# Editing a nanobody against a HepT-like ribonuclease domain

The target was the HepT-like ribonuclease domain-containing protein of Dermacoccus barathri.

Target sequence: MSPTGRTPAENVEEARYHVQFVVTYLDEPATQVATNAIAMRLSAALEAISALPVEMRDRVCMGEWMEMWGMRKRIAHGYALTDGRLLRTTAERDVPTLLTRLAAELT

Starting nanobody, numbered sequentially along its chain: EVKLVESGGGLVQPGGSLRLSCAASGSISSFLLVGWYRQTPGKQRDLVADIVGKRYINYGDSVKGRFTISRDNTKNTVYLQMNSLKPEDTAVYYCYGLSKKRDSYWGQGTQVTVSS

The predicted pose of the binder on its target:
């Protein structure tokens, strides 16, 4: 039982739910509104992932958890929102694979 | 309800090629992701390849460079072109889709056997 009272599967589903919107926004033209939405969705997804057991979290993140968590901290401090190009480039690199791995945990 | 039906499996020599098809009974453009997993007896299913969203593609490390995933939305079909096949590619290959409404769909599987 995680600190939030959610099971690991519930946190994986929560993360998958937010990440799917990021994929949707990446498939559309880059606007400030879409970029802000990516930031908000990624922050929520990483929060849910942070509540997973360590082994599951590392499997989902392919050993890059600390890098991803660092990005979430930058979003929380507003840094990533002022550098939207970096946020979108990072999301394009990592999020499609993250979605695949989250989906795999639910099967 | 969407059904996924695989075809194109069979016996092939090492170094050969096969093309798998996965026909969907509904629109594959409504899926968040579609792709292929494979499984050998006694092991978990492994990702072979998938298409995420409109254009993002993932490949398993062992097949990258040899396999190509594609889709034809007008035919509601996902393809896996498998080249330079090796004995370790022998497995049951499953088509898989995840809808935007969170429903998961699996095909029945098609056997691929790579042997001399």
């Amino acid at each position: 039982m995680s600190p939030t009272g959610r099971t690991p599967a519930e946190n994986v589903e929560e993360a998958r739910y937010h990440v799917q919107f990021v994929v949707t926004y990446l498939d559309e033209p880059a606007t400030q509104v879409a970029t802000n939405a990516i930031a908000m969705r990624l922050s929520a997804a990483l929060e849910a992932i942070s509540a997973l057991p360590v082994e599951m979290r590392d499997r989902v993140c392919m050993g890059e958890w600390m890098e991803m968590w660092g990005m979430r901290k930058r979003i929380a401090h507003g840094y990533a929102l002022t550098d939207g190009r970096l946020l979108r480039t990072t999301a394009e690199r990592d999020v499609p694979t993250l979605l695949t791995r989250l989906a795999a945990e639910l099967t | 309800e969407v059904k996924l039906v695989e075809s194109g499996g069979g016996l092939v020599q090492p170094g050969g090629s096969l093309r798998l098809s996965c026909a969907a009974s509904g629109s594959i453009s409504s899926f968040l992701l579609v792709g292929w997993y494979r499984q050998t007896p006694g092991k978990q299913r492994d990702l072979v390849a998938d298409i995420v969203g409109k254009r993002y593609i993932n490949y398993g490390d062992s097949v990258k460079g040899r396999f190509t995933i594609s889709r034809d939305n007008t035919k509601n079909t996902v393809y896996l072109q498998m080249n330079s096949l090796k004995p370790e590619d022998t497995a049951v290959y499953y088509c898989y889709g995840l809808s935007k409404k969170r429903d998961s769909y699996w095909g029945q599987g098609t056997q691929v056997t790579v042997s001399s």

All structures and binding effects described here were computed, and none was measured.

## G53L

The first candidate placed leucine at Gly53 of the binder's CDR2, which only grazed the target's Val23 and Asp27. Predicted binding after G53L was greatly reduced, and the starting design remained the parent. No reliable bound arrangement emerged. Glycine takes little room and permits unusual backbone angles, and the loop may have needed either property.

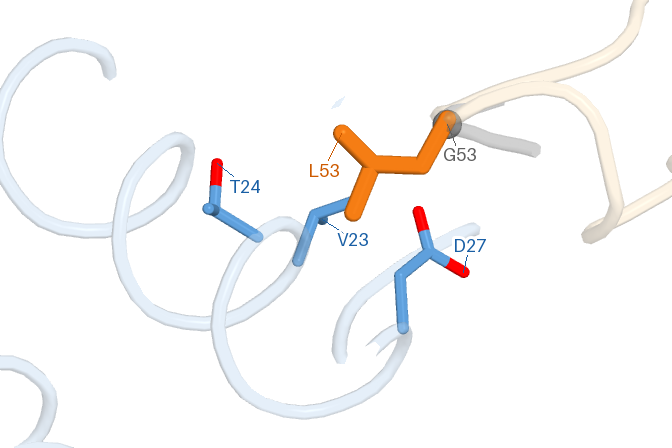
G53L laid onto the parent's pose, with the old residue in gray, the new one in orange and target Val23, Thr24 and Asp27 in blue. These views use one predicted model apiece and draw its polar contacts as dashes; the text counts only contacts that most of the models share.

## K100F

Lys100 in CDR3, which brushed the target's Gln20, became phenylalanine. With K100F made, binding was expected to be better, and this candidate became the parent. The ring only skimmed target Gln20 and Thr24. Elsewhere, binder Leu32 gained packing against target Val23, while binder Tyr56 lost its hydrogen bond to the backbone of target Leu26. These small changes did not clearly explain the gain.

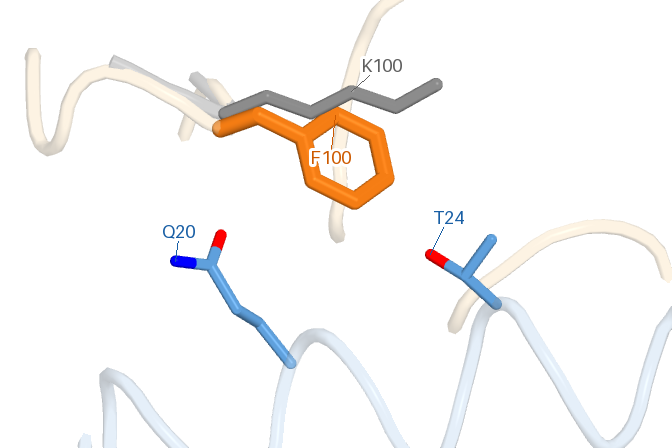
K100F beside target Gln20 and Thr24.

## L32V and Y56F

Leu32 in CDR1, resting against target Gln20, Val23 and Leu99, was shortened to valine. Tyr56 in CDR2, which lay against target Leu26, Glu92 and Pro96 and hydrogen-bonded to that glutamate, became phenylalanine. Following these edits, the modelled complex was more stable, and both were carried forward.

Both new residues kept the same packing partners, and new packing joined binder Leu98 to target Arg16 and binder Arg102 to target Tyr17. The tyrosine hydroxyl thus appeared dispensable, although neither edit could be credited separately.

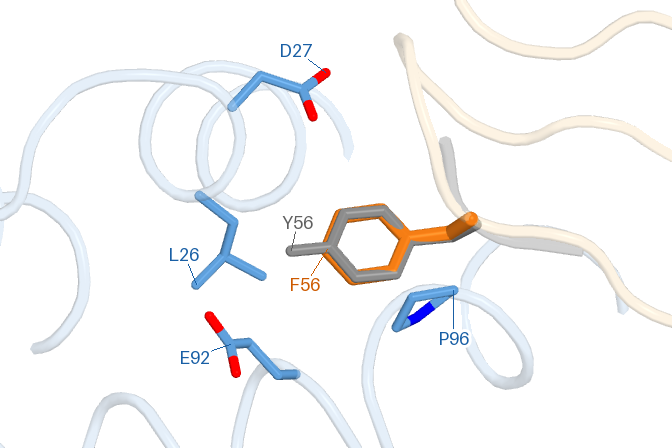
Y56F among target Leu26, Asp27, Glu92 and Pro96.

## V32K and V52L

Binder Val32, in contact with target Gln20, Val23 and Leu99, became lysine. Val52 in CDR2, seated on target Val23 and Pro96, became leucine. The pair amounted to a large downgrade to predicted binding and was dropped. The binder could no longer be placed with confidence. Burying a charge on this largely nonpolar patch may have been costly, or the larger leucine may have crowded it.

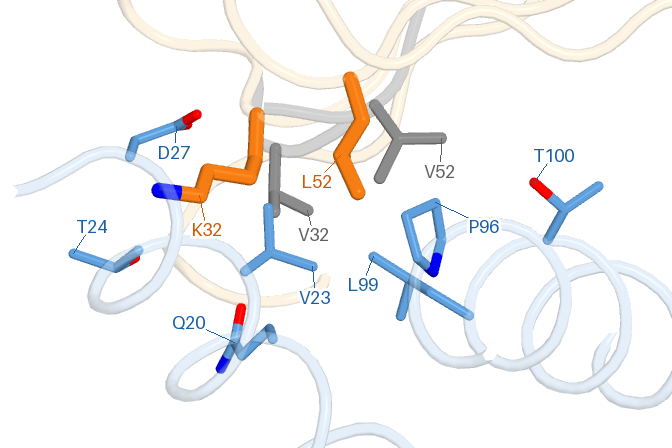
V32K and V52L laid onto the parent's pose, near target Gln20, Val23, Pro96 and Leu99.

## L98S

Leu98 in CDR3, which leaned on target Arg16, was replaced by serine. L98S in the binder left computed binding about as it was, and the parent was kept. The serine and the backbone of neighbouring Ser99 hydrogen-bonded to target Arg16, and binder Phe100 settled against target Tyr17 and Gln20. However, binder Arg102 lost its salt bridge to target Glu13 and its contact with Tyr17. The gains and losses plausibly cancelled.

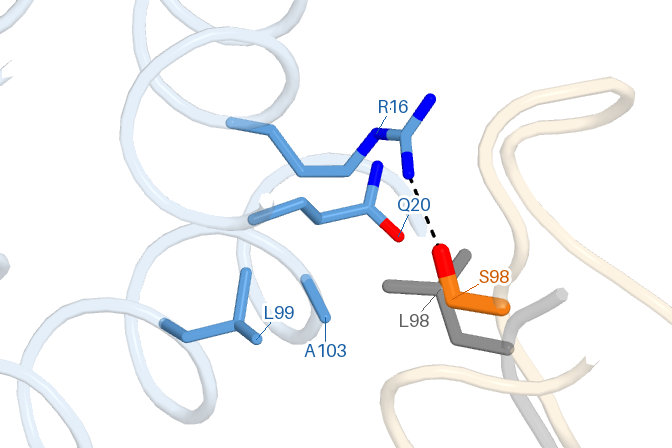
L98S with target Arg16, Gln20, Leu99 and Ala103.

## R102K

Lysine replaced Arg102 in CDR3. The arginine had touched target Glu13, Arg16 and Tyr17, forming a salt bridge with the first while lying close to the positive charge of the second. As far as predicted binding went, R102K was neutral, and it was not adopted. Lysine kept the salt bridge but drew away from Arg16 and Tyr17, so any relief from repulsion may have been offset by lost packing.

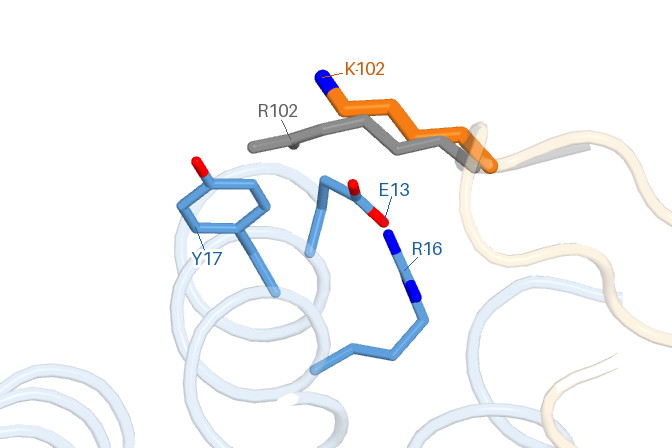
R102K beside target Glu13, Arg16 and Tyr17.

## S99L and F100Q

Binder Ser99, in faint contact with target Arg16 and Gln20, became leucine, and binder Phe100, just reaching target Gln20 and Thr24, became glutamine. Predicted binding after these edits was essentially unchanged, so the parent stood.

The leucine found no lasting partner, while the glutamine hydrogen-bonded to target Thr24. Binder Lys101 gained backbone hydrogen bonds to target Arg16 and Gln20, along with packing against Tyr17. This stretch of CDR3 seemed adaptable, though its added hydrogen bonds brought no net benefit, perhaps because exposed polar groups bond about as well with water.

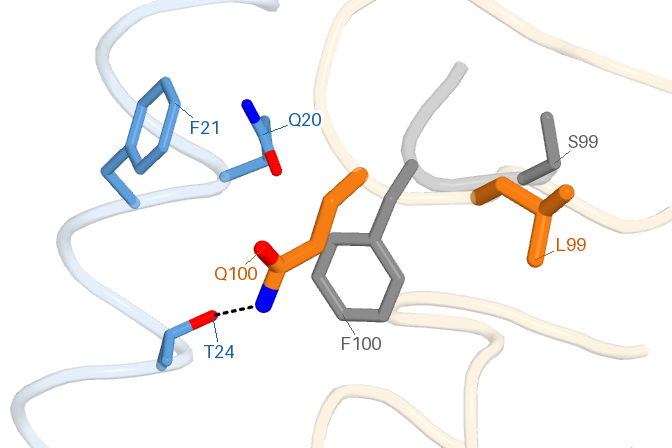
S99L and F100Q near target Gln20, Phe21 and Thr24.

## D50R and F56L

Asp50 in CDR2, which touched and hydrogen-bonded to target Thr100, became arginine. Binder Phe56, lying across target Leu26, Glu92 and Pro96, became leucine. With both edits made, binding was expected to be poorer, and neither was kept.

The binder shifted on the target. Its Arg50 met target Pro96 and hydrogen-bonded to Thr97, while its Leu56 held only target Glu92. Binder Val32, Leu33 and Leu47 lost contact with target Gln20, Leu99 and Thr100, respectively. New packing by binder Tyr96 and Leu98 apparently did not compensate.

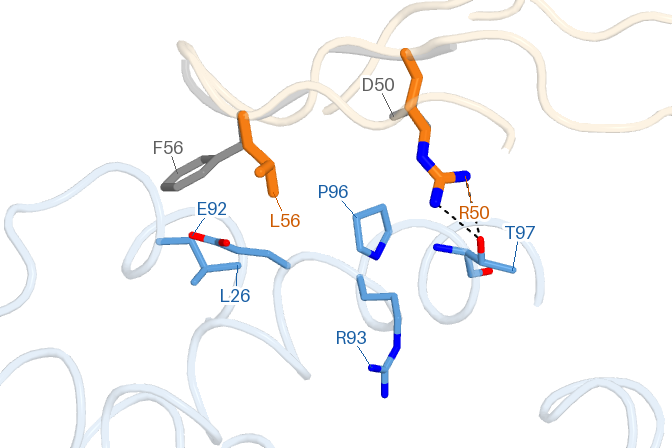
D50R and F56L near target Leu26, Glu92, Pro96 and Thr97, with the parent laid onto the candidate's pose.

## Y96F

Tyr96 in CDR3, which rested on target Thr107, lost its hydroxyl to become phenylalanine. Following Y96F, the modelled complex was about equally stable, and the parent was retained. The new ring made no persistent contact with the target, suggesting that the contact with Thr107 had contributed little.

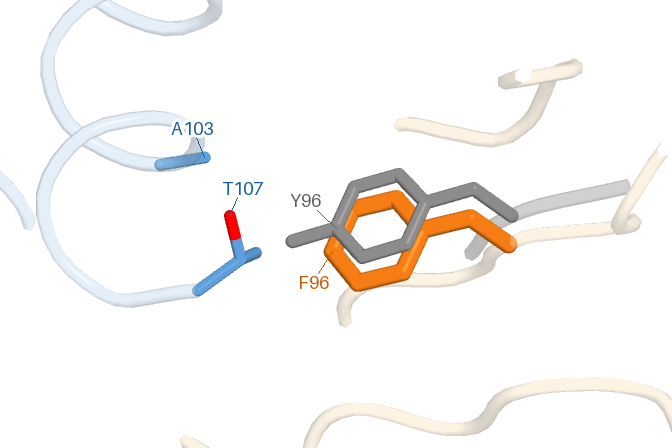
Y96F with target Ala103 and Thr107.

## D50E and R102Y

Binder Asp50, the hydrogen-bond partner of target Thr100, was lengthened to glutamate. Binder Arg102, salt-bridged to target Glu13 and lying against Arg16 and Tyr17, became tyrosine. Together they were a severe downgrade to predicted binding and were discarded. No well-defined complex was obtained. The cause could have been the longer acid, the loss of the salt-bridging charge or the added ring, and this candidate could not separate them.

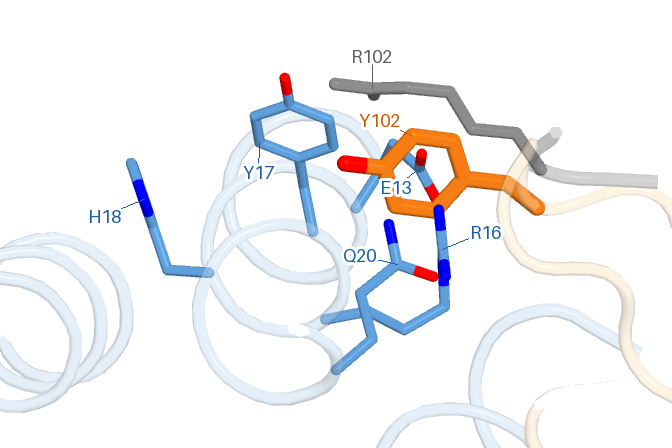
R102Y laid onto the parent's pose, near target Glu13, Arg16, Tyr17 and Gln20.

## D50E

Here glutamate replaced binder Asp50, opposite target Thr100, with no accompanying edit. D50E in the binder sharply weakened computed binding, and the parent stayed. Again the binder had no dependable placement. Since the charge was conserved, the likely fault was geometric: an extra methylene could have carried the carboxylate out of position for the threonine hydroxyl. This edit was enough to account for the preceding result, leaving the effect of R102Y unknown.

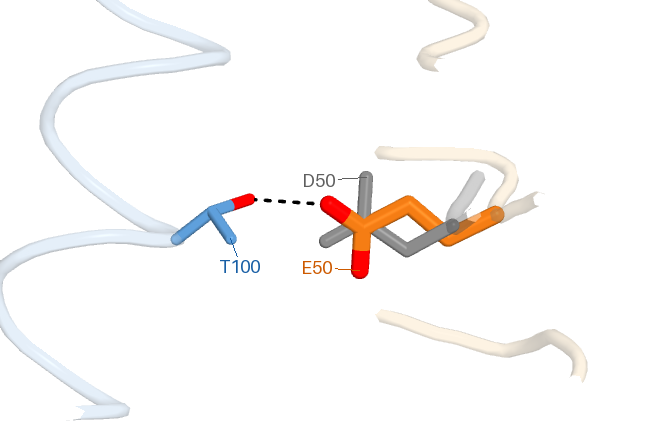
D50E opposite target Thr100.

## R102Q

Binder Arg102, with its salt bridge to target Glu13 and its contacts with Arg16 and Tyr17, became uncharged glutamine. As far as predicted binding went, R102Q was beneficial, and the candidate became the parent.

The salt bridge disappeared, but glutamine stayed against target Arg16 and Tyr17 and hydrogen-bonded to Arg16 through both side chain and backbone. The advantage probably came from turning a repulsive neighbour into a partner while preserving the packing that lysine had given up.

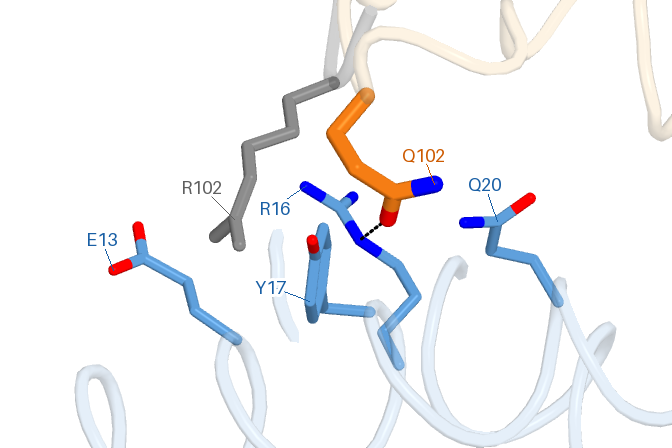
R102Q among target Glu13, Arg16, Tyr17 and Gln20.

## G53N

Binder Gly53, in glancing contact with target Val23 and Asp27, became asparagine. Predicted binding after G53N was greatly reduced, and glycine was retained. The candidate found no convincing fit on the target. A polar side chain had now fared as poorly as a nonpolar one, which pointed to limited space or backbone shape as the constraint.

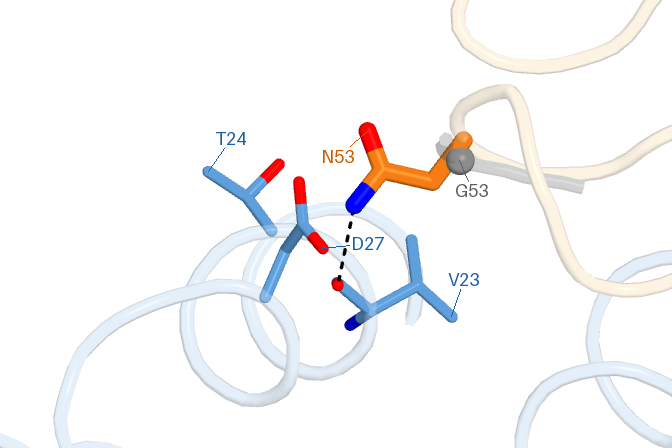
G53N beside target Val23, Thr24 and Asp27.

## K54L and L98F

Lys54 in CDR2, which touched target Asp27 and hydrogen-bonded to it through the backbone, became leucine. Binder Leu98, against target Arg16, became phenylalanine. With these edits made, binding was expected to be far poorer, and the parent was kept.

Leu54 preserved both interactions, and Phe98 reached target Ala103 as well as Arg16. Binder Val32 and Leu33, however, lost their respective contacts with target Val23 and Thr100. Binder Gln102 lost its backbone hydrogen bond to target Arg16 while gaining a hydrogen bond to Glu13. The larger ring may have disturbed CDR1 packing, or the positive charge near target Asp27 may have mattered.

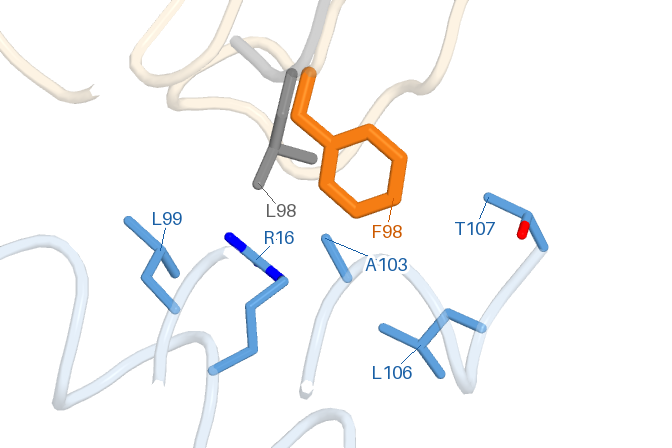
L98F with target Arg16, Leu99, Ala103, Leu106 and Thr107.

## F56M and F100D

Methionine replaced binder Phe56 on target Leu26, Glu92 and Pro96, and aspartate replaced binder Phe100 at the fringe of target Gln20 and Thr24. Following these edits, the modelled complex was much less stable, and both were set aside. Its geometry was too uncertain for contacts to be assigned. A flexible chain may have substituted poorly for the flat ring at position 56, though the new negative charge could also have contributed.

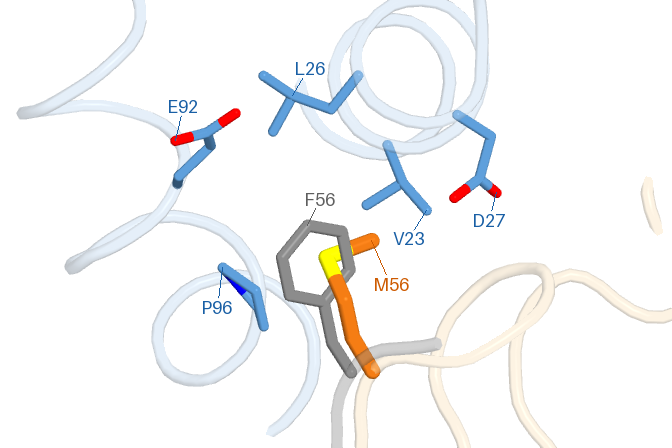
F56M among target Val23, Leu26, Asp27, Glu92 and Pro96.

## L33W

Leu33 in CDR1, nestled against target Leu99 and Thr100, was enlarged to tryptophan. L33W was a major downgrade to predicted binding and was not carried forward. The indole lay against target Thr100 and Ala103, and the backbone of binder Phe100 gained a hydrogen bond to target Gln20. Meanwhile, target Thr100 lost its hydrogen bond with binder Asp50 and its packing with binder Leu47, and binder Val32 parted from target Gln20. The bulky ring probably displaced its neighbours from a closely fitted site.

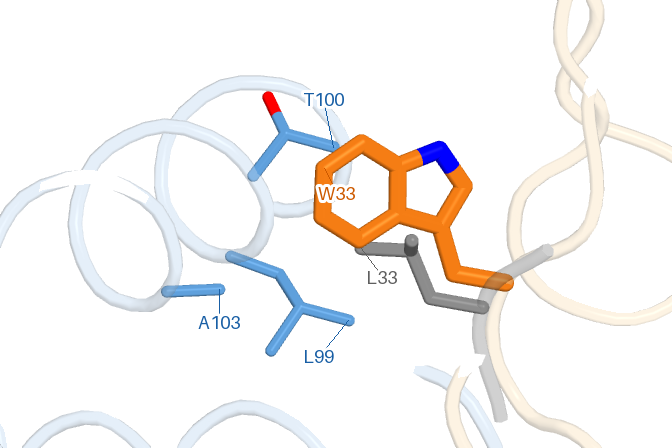
L33W against target Leu99, Thr100 and Ala103.

## V52I and R55T

Binder Val52, on target Val23 and Pro96, became isoleucine. Threonine replaced Arg55 in CDR2, which formed salt bridges with target Asp27 and Glu92 and a hydrogen bond to the backbone of target Leu26. These edits in the binder greatly weakened computed binding, and the parent stood.

No trustworthy binding mode remained. Threonine lacks the reach and charge to bridge the two acids, a plausible cause. Yet both candidates that enlarged Val52 had fared badly, each with a second edit, so crowding was also possible.

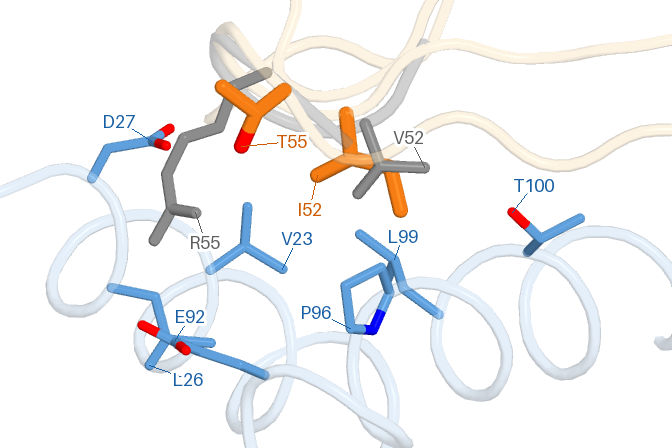
V52I and R55T laid onto the parent's pose, near target Val23, Leu26, Asp27, Glu92 and Pro96.

## F56L

Binder Phe56, spanning target Leu26, Glu92 and Pro96, was changed to leucine on its own. As far as predicted binding went, F56L was highly detrimental, and phenylalanine stayed. The binder's position became uncertain. Tyrosine and phenylalanine had both served here, whereas every candidate with leucine or methionine lost ground, suggesting a need for a broad aromatic face. The loss had been milder alongside D50R, but that candidate had a different parent and a shifted pose.

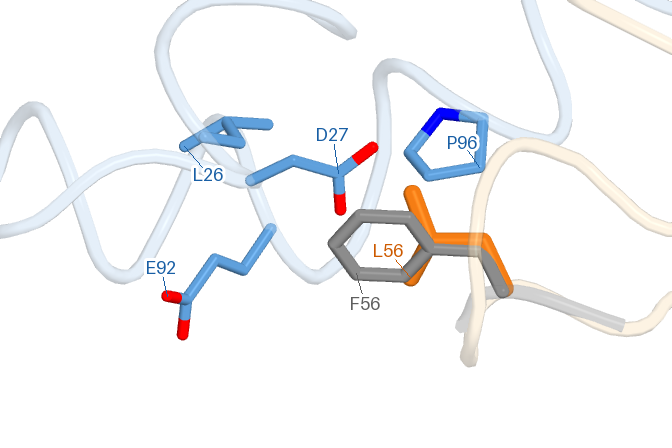
F56L laid onto the parent's pose, near target Leu26, Asp27, Glu92 and Pro96.

## The design with L32V, Y56F, K100F and R102Q

The best design overall carried these four edits. Its predicted binding was far better than that of the starting nanobody, and its interface was modelled with confidence.

Final sequence: EVKLVESGGGLVQPGGSLRLSCAASGSISSFVLVGWYRQTPGKQRDLVADIVGKRFINYGDSVKGRFTISRDNTKNTVYLQMNSLKPEDTAVYYCYGLSFKQDSYWGQGTQVTVSS

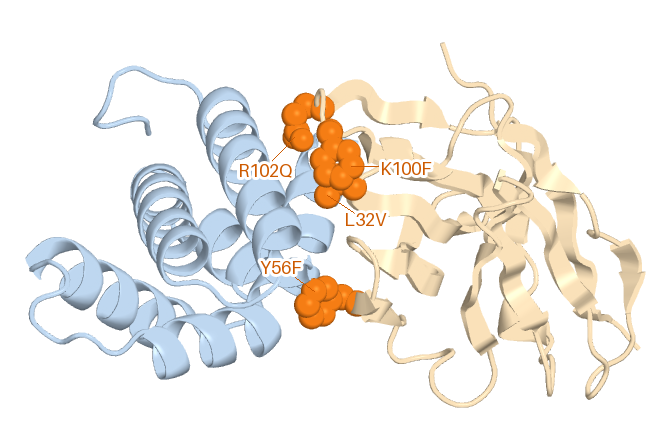
The whole final complex, with the target in pale blue, the binder in pale orange and the side chains changed by L32V, Y56F, K100F and R102Q as orange spheres.

## What the target wanted from a binder

The predictions favored a closely fitted CDR2 on the target's helices: a short aspartate at binder position 50 for target Thr100, glycine at 53, and an aromatic ring at 56 over target Leu26, Glu92 and Pro96. The best design also kept binder Val52 on target Val23 and Pro96, and binder Lys54 and Arg55 by target Asp27, with the arginine reaching Glu92 as well. Those three positions were edited only in pairs. Binder Asn58, never edited, hydrogen-bonded to target Pro96, Thr97 and Thr100.

In CDR1, the predictions favored modest aliphatic residues, Val32 and Leu33, around target Leu99. CDR3 was more tolerant and did best with neutral, hydrogen-bonding glutamine at 102 facing target Arg16. At binder position 100, phenylalanine was preferred to lysine, although glutamine paired with S99L did about as well.

The predictions argued against adding a side chain at binder position 53, lengthening the acid at 50, placing tryptophan at 33 or removing the ring at 56. With less certainty, because the edits came in pairs, they also disfavored a charge at 32, extra bulk at 52 or 98, and the loss of positive charge at 54 or 55.